# Side-chain replacements in a minibinder against an MmcQ/YjbR family protein

The target was an MmcQ/YjbR family DNA-binding protein from Saccharibacillus, possibly a single domain of it: MTDEWIRETCLELPGTEAFLKEEWGSLLYRIGGKYFAMRGTDNEGRQILTLKCDPRLAEEYRERYAQIVPGYYSNKSHWNSVLLEQGGLEPEFLRGMIRHSYELVRGGLTKKLRDELPPLPETS

The starting design was a minibinder of 63 residues: MSREEREEEAKERLKQRLIRKGAREIARNGRLSAETISQILMFMMEYGDEEDDEEIERELYGR

Backbone model:
Amino acid sequence: MTDEWIRETCLELPGTEAFLKEEWGSLLYRIGGKYFAMRGTDNEGRQILTLKCDPRLAEEYRERYAQIVPGYYSNKSHWNSVLLEQGGLEPEFLRGMIRHSYELVRGGLTKKLRDELPPLPETS
Amino acid sequence: MSREEREEEAKERLKQRLIRKGAREIARNGRLSAETISQILMFMMEYGDEEDDEEIERELYGR
């Protein structure tokens, strides 16, 4: 998966905005003013995508997949980082993780903000 | 004071502490340390909204 694929996948989610933080080496994606994905580098120089995740599912993914580690720069119970350089995750699995993060963050917005956003497409 | 008010005040204190730390680093070294960048990103992922992001950019980089 390329950075362009990640960008396109995040931006296809309704209402998503991308913000480049050049001084910090990070590309952040947000919905309703709240970030749901951070593309950057960890303190060890590894290329990461950090995503919010249901805590039980986050723990399961960390146990099952070597590429999924506790979230960098975030609450470790709710966030995972995907180590992008290793490969081995199916693109559609990562798309599901991105959508999951987006849905969690969108669901945590105020009702007024959620009601003003474009509707979520139905799953298929 | 309510629990929600205490939490908002704690968030604000953390934000201001990170801004001051960053401003001192920029004044002394011309840039943020990796540690301070990490702490600001953590703040934004856990607590911050668009207004917090704009304030941090303004205070540290004059934007």

The site on the target included a helical stretch carrying E23 and W24, strands carrying K21, S26, L28, R30, K34, Y35, M38 and W79, and loops around G33, T41 and Y73. The binder met it mainly through helices 2 and 3, which presented a mixture of hydrophobic and acidic side chains. All structures and effects described here were computed, and remain plausible but untested predictions.

1. The first mutant, L32F with I40L, left predicted binding about the same. Binder F32, in a loop, kept the leucine's contact with target W24 and also reached E23, while L40 in helix 2 lay against W24 as isoleucine had. Binder M44 gained contact with that tryptophan, but I56 and Y61 stopped packing against it. One hydrophobic arrangement seemed to have been traded for an equivalent one, and the starting design remained the best design so far.

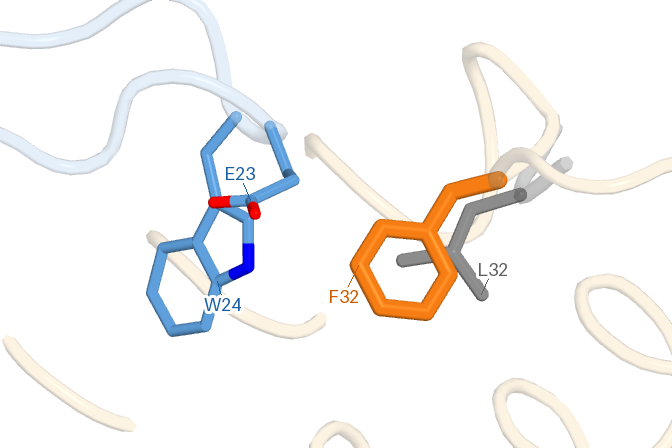
L32F beside target E23 and W24, with the old side chain in gray, the new one in orange and target residues in blue. Throughout, dashed lines are the polar contacts of just the one model drawn; some don't hold up in repeat predictions, and the text doesn't count them.

2. Predicted binding was weaker with I37M and E57S. Methionine at binder position 37 still touched target W24. In helix 3, however, S57 offered target K21 only a hydrogen bond where glutamate had formed a salt bridge. The links from binder D53 to target R30 and from binder G48 to target K34 also disappeared. Poorer charge pairing was a plausible cause, and the pair was discarded.

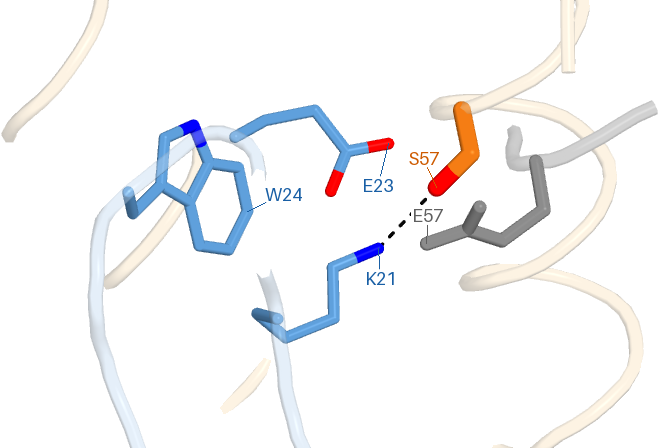
E57S with target K21, E23 and W24.

3. Combining L41A and E46K in helix 2 weakened predicted binding. Binder L41 had rested on target W24 and L28, whereas alanine touched W24, M38 and Y73. Binder E46 had hydrogen-bonded to target W79 and the N75 backbone, but lysine found no stable partner, perhaps because it cannot accept hydrogen bonds as a carboxylate does. Binder I56 and Y61 also lost hold of target W24. Neither replacement was kept.

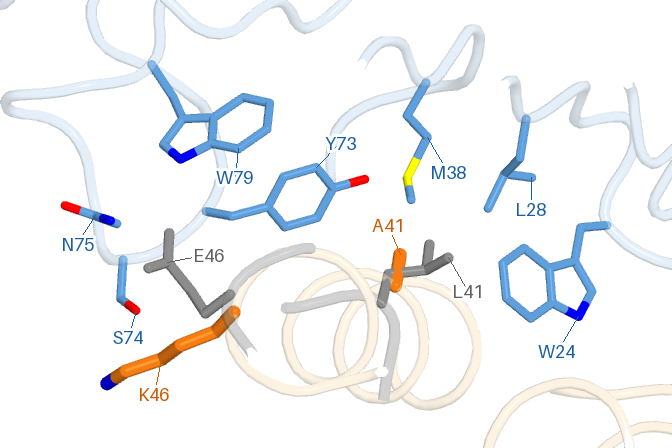
L41A and E46K with target W24, L28, M38, Y73, N75 and W79.

4. The mutant carrying L41R and R63Q also had weaker predicted binding and was set aside. Binder R41 hydrogen-bonded to the backbone of target W24 and packed against W24 and M38, but no longer against L28. At the binder's C terminus, glutamine gave up the salt bridge from R63 to target E23. Binder D53 lost its bridge to target R30 as well, so the new hydrogen bond may have been too little compensation.

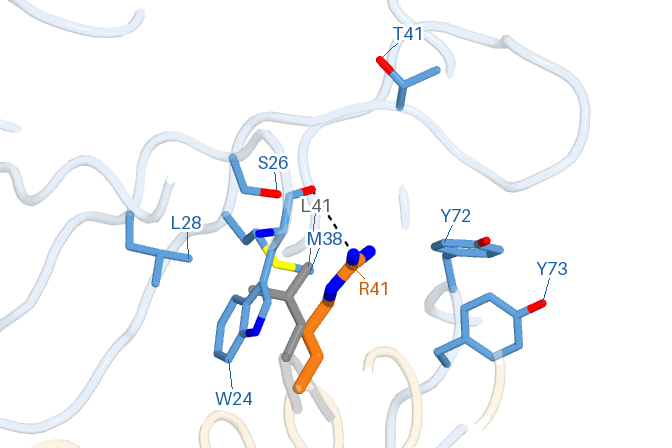
L41R with target W24, S26, L28 and M38.

5. With E57R and R63K, predicted binding fell below that of the best design so far. Binder position 57 went from a salt bridge with target K21 to placing a positive charge beside it, which was probably repulsive. Binder K63 retained the charge of arginine yet did not hold target E23, showing that a conservative replacement need not preserve a contact. Both were dropped.

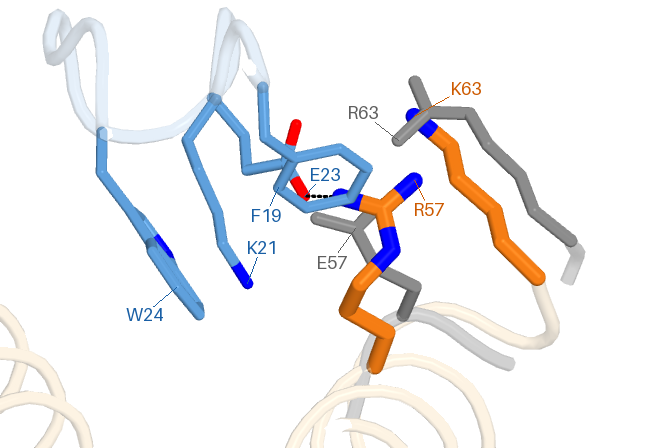
E57R and R63K with target F19, K21, E23 and W24.

6. E50I together with I56A made predicted binding much weaker, and neither was retained. Binder E50 had formed a salt bridge with target R30 and a backbone hydrogen bond with G33, and binder I56 had touched target W24. Neither new residue of helix 3 made a lasting contact. Binder D49 took over the pairing with target R30, while D53 lost its bridges to K21 and R30. These changes suggested that the helix had shifted on the target.

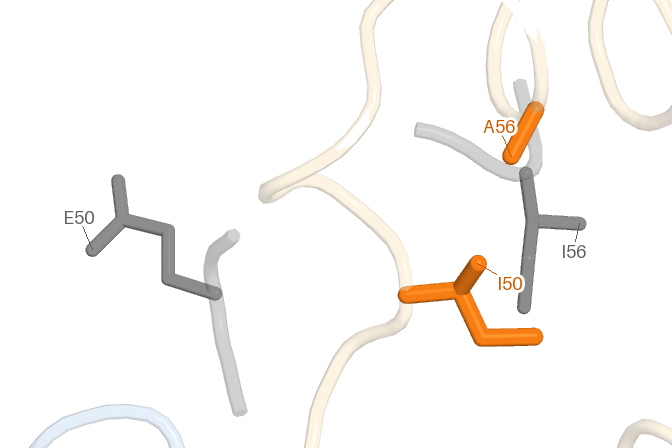
E50I and I56A, with the old binder laid onto the new pose and no target residue close enough to be drawn.

7. For E46F with D53N, predicted binding was much weaker, and the mutant was rejected. Binder E46 had hydrogen-bonded to target N75 and W79, while binder D53 had paired with target K21 and R30 and hydrogen-bonded to Y35. The replacements removed both carboxylates, but the mutant could not be placed reliably on the target, so its contacts offered no explanation.

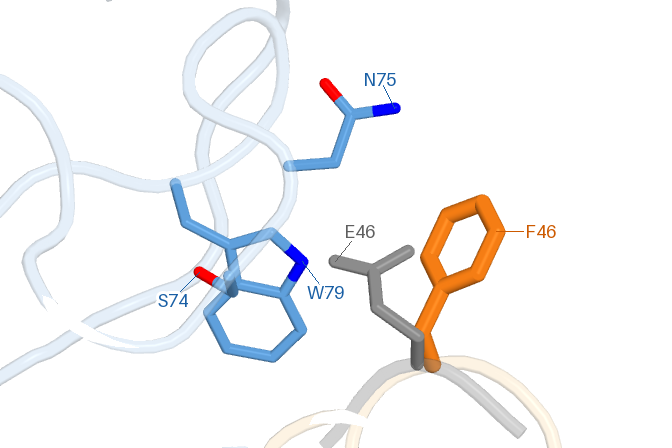
E46F with target S74, N75 and W79.

8. Introducing L41W and M42I into helix 2 gave weaker predicted binding. Binder W41 touched target W24, S26 and M38 but lost L28, and I42 kept methionine's contacts with target Y73 and S74. The bulky ring or the branched isoleucine may have fitted less well, although the contacts did not settle which. The starting design still stood.

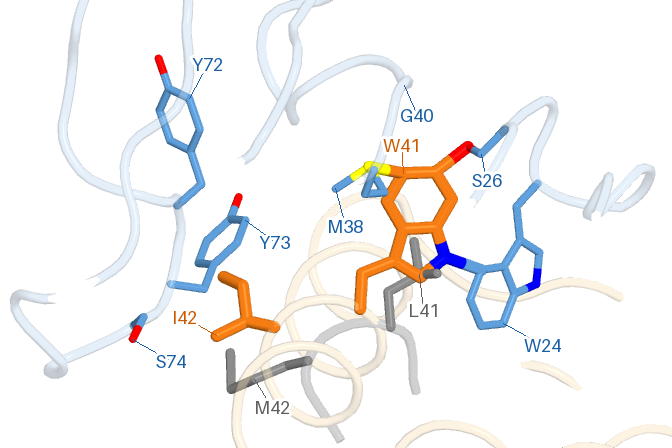
L41W and M42I with target W24, S26, M38, Y73 and S74.

9. A34K with E50A strengthened predicted binding, and this mutant became the best design so far. Binder position 34, in helix 2, had no persistent target contact before or after. Binder A50 lost the salt bridge to target R30 but kept the backbone hydrogen bond to G33, which had been lost in the isoleucine mutant. Binder L32 also left target W24. The contacts did not explain the gain, but they suggested that the bridge at position 50 was dispensable.

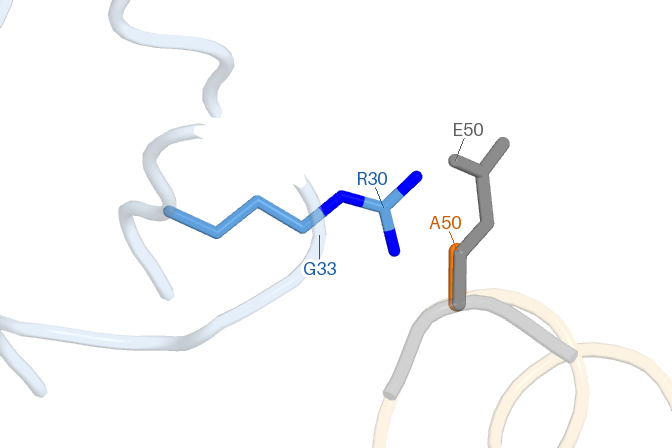
E50A with target R30 and G33.

10. Replacing two helix 3 residues, E57M and Y61F, led to weaker predicted binding, and neither was adopted. Binder M57 lay against target E23 and W24, relieving the closeness of two negative charges at E23 but sacrificing the salt bridge to K21. Binder F61 touched the same residues but lacked the hydroxyl with which tyrosine had hydrogen-bonded to W24. Nonpolar contact apparently did not make up for these polar interactions.

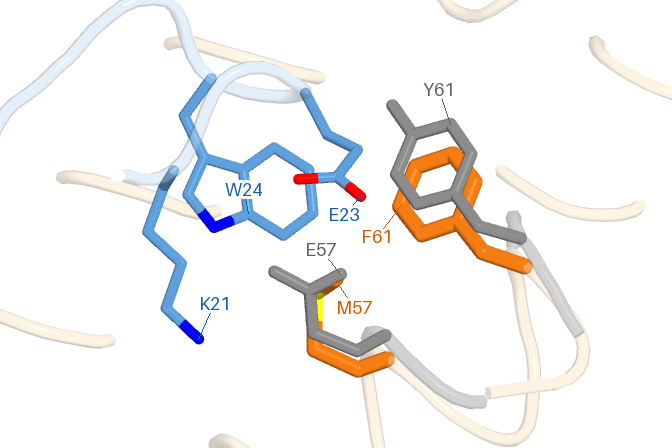
E57M and Y61F with target K21, E23 and W24.

11. Predicted binding became much weaker with D53I and Y61L, so this pair was also discarded. Binder I53 merely packed on target Y35, without aspartate's hydrogen bond to it or the bridges to K21 and R30. Binder L61 could not hydrogen-bond to target W24, although E57 now did. The backbone bonds from binder G48 and A50 to target K34 and G33 were lost too, suggesting that D53 had helped to position the neighboring backbone.

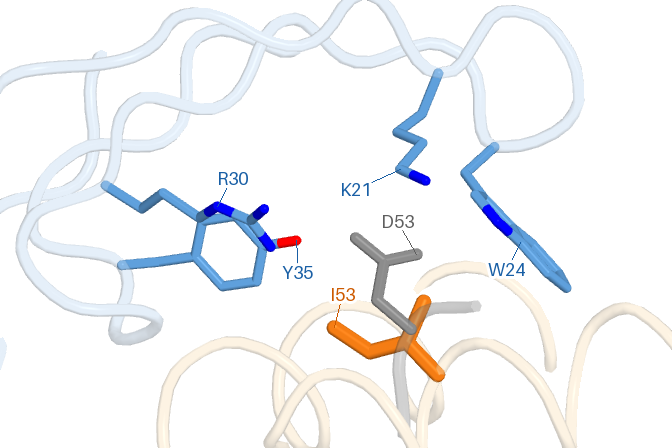
D53I with target K21, W24, R30 and Y35.

12. The combination of E46L and D53E gave much weaker predicted binding and was not kept. Binder E53 preserved aspartate's interactions with target K21, R30 and Y35. In the best design so far, binder E46 hydrogen-bonded to target S74 and W79 and paired with K76, but leucine only grazed that region. The contacts therefore pointed to position 46, although a cost from the longer side chain at 53 could not be excluded.

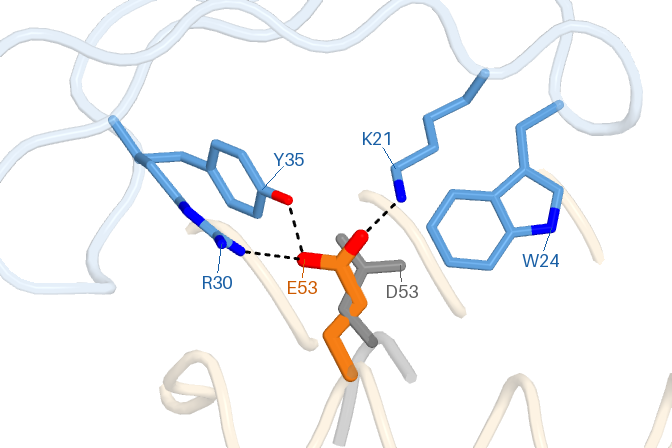
D53E with target K21, W24, R30 and Y35.

13. L41E with M44L, both in helix 2, made predicted binding much stronger, giving a new best design so far. Binder E41 packed against target W24 and M38 and hydrogen-bonded to S26, which leucine had only touched. Binder L44 kept methionine's contact with target Y35. Elsewhere, binder K34 now reached the target's T41 backbone and D42, while binder D53 lost its bridge to target R30. Glutamate may have suited the site by combining a short nonpolar stem with a tip that accepts hydrogen bonds, unlike alanine, arginine or tryptophan, but its effect was not separated from that of L44.

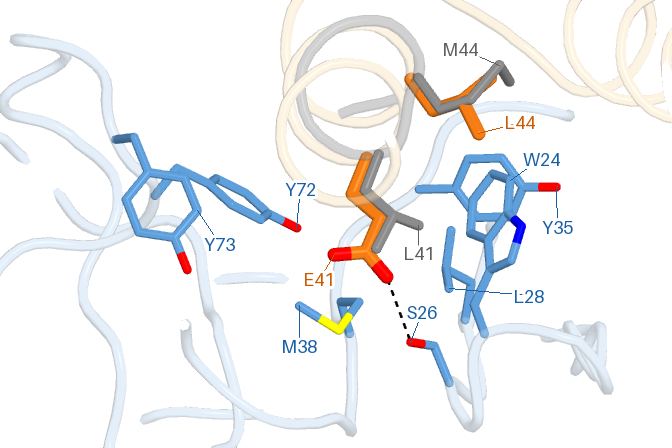
L41E and M44L with target W24, S26, L28, Y35 and M38.

14. When D49E was paired with D53F, predicted binding was much weaker. In the binder loop, E49 made a salt bridge to target K34, which aspartate had scarcely reached. Binder F53 packed against target K21, W24 and L28, but gave up the bridge to K21 and the hydrogen bond to Y35. As with isoleucine, a hydrophobic residue seemed a poor match for these polar partners. Both replacements were abandoned.

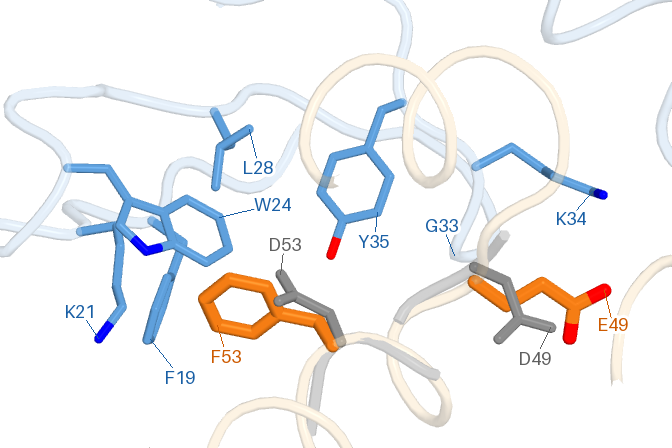
D53F and D49E with target F19, K21, W24, L28, K34 and Y35.

15. Exchanging two acids for their amides, E46Q and D53N, left predicted binding essentially unchanged. Binder Q46 traded a hydrogen bond with target W79 for bonds to S74 and the N75 backbone. Binder N53 lost the bond to target Y35 but still held K21, now by a hydrogen bond. Hydrogen bonding may thus have mattered more than charge here. The result also hinted that phenylalanine caused the loss in mutant 7, though that mutant had a different parent. The best design so far kept both acids.

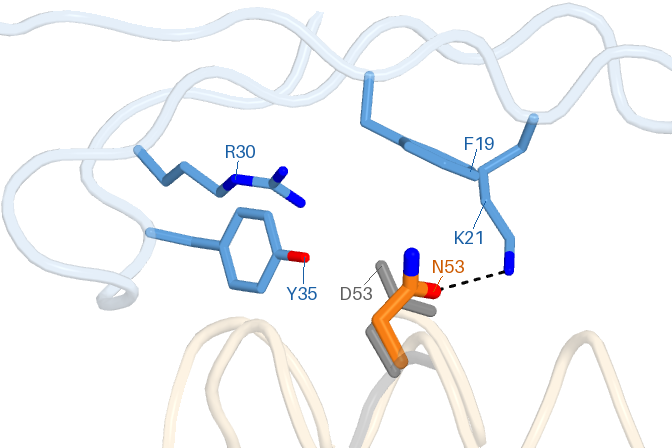
D53N with target F19, K21, R30 and Y35.

16. Much weaker predicted binding followed L44G and Y61F, and neither was carried forward. Glycine at binder position 44 left almost no contact with target Y35 and may also have destabilized helix 2. Binder F61 again lacked the hydrogen bond to target W24, and binder K34 lost its hold on target T41 and D42. Either replacement could have contributed.

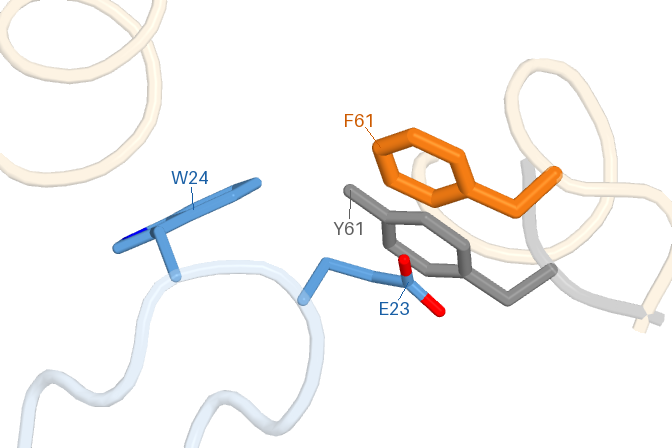
Y61F with target E23 and W24.

17. With E9R and I40M, predicted binding was stronger, and both were kept. Binder position 9, in helix 1, had no regular contact with the target as either residue. Binder M40 lay against target W24 as isoleucine had, and L44 gained contacts with W24 and L28. Flexible methionine may have allowed closer packing, but an indirect effect of R9 remained possible.

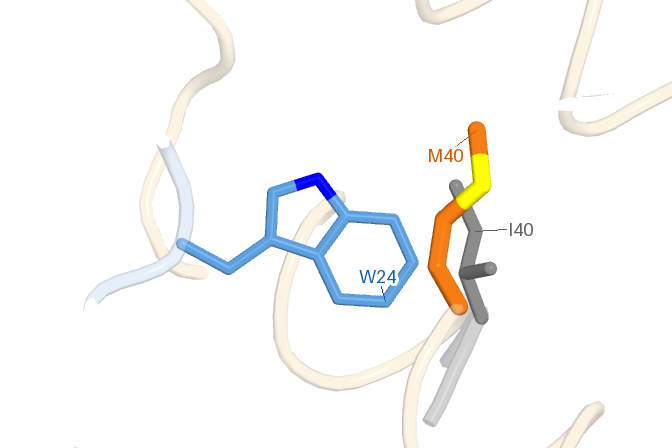
I40M with target W24.

Mutant 17 was the best design overall, with a confidently modelled interface and much stronger predicted binding than the starting design. It carried E9R, A34K, I40M, L41E, M44L and E50A: MSREEREERAKERLKQRLIRKGAREIARNGRLSKETISQMEMFLMEYGDAEDDEEIERELYGR

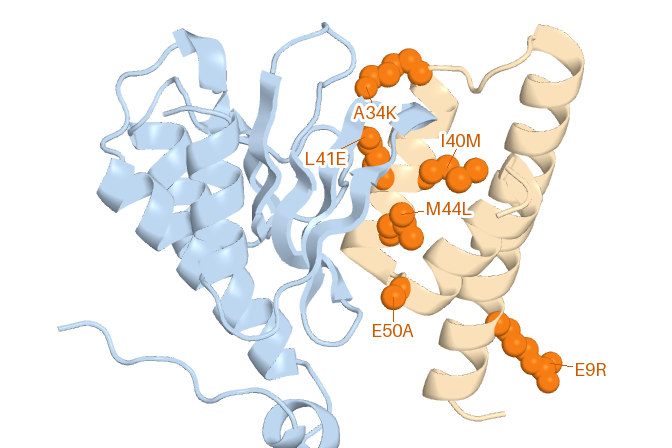
The whole final complex, with the target in pale blue, the binder in pale orange and side chains that differ from the start as orange spheres.

Because replacements were made in pairs, the preferences at individual positions remained inferences. The predictions favored hydrophobic binder residues at 32, 37, 40 and 44 around target W24, with L44 also covering L28 and Y35. Binder M42 lay against target Y73 and S74, and M45 against Y35, M38 and W79. Within this hydrophobic face, glutamate was favored at binder position 41, where it reached target S26.

Around that core, the predictions favored an acid or amide at binder position 46, toward the target's S74 to W79 segment, and aspartate or asparagine at 53, toward target K21. They also favored binder E57 for target K21, Y61 for W24, R63 for E23 and K34 for T41. Alanine sufficed at binder position 50, where the backbone bonded to target G33. The replacements to avoid, on these predictions, were hydrophobic residues at 46 or 53, positive charges at 46 or 57, alanine, arginine or tryptophan at 41, glycine at 44, and any that removed the hydroxyl of Y61.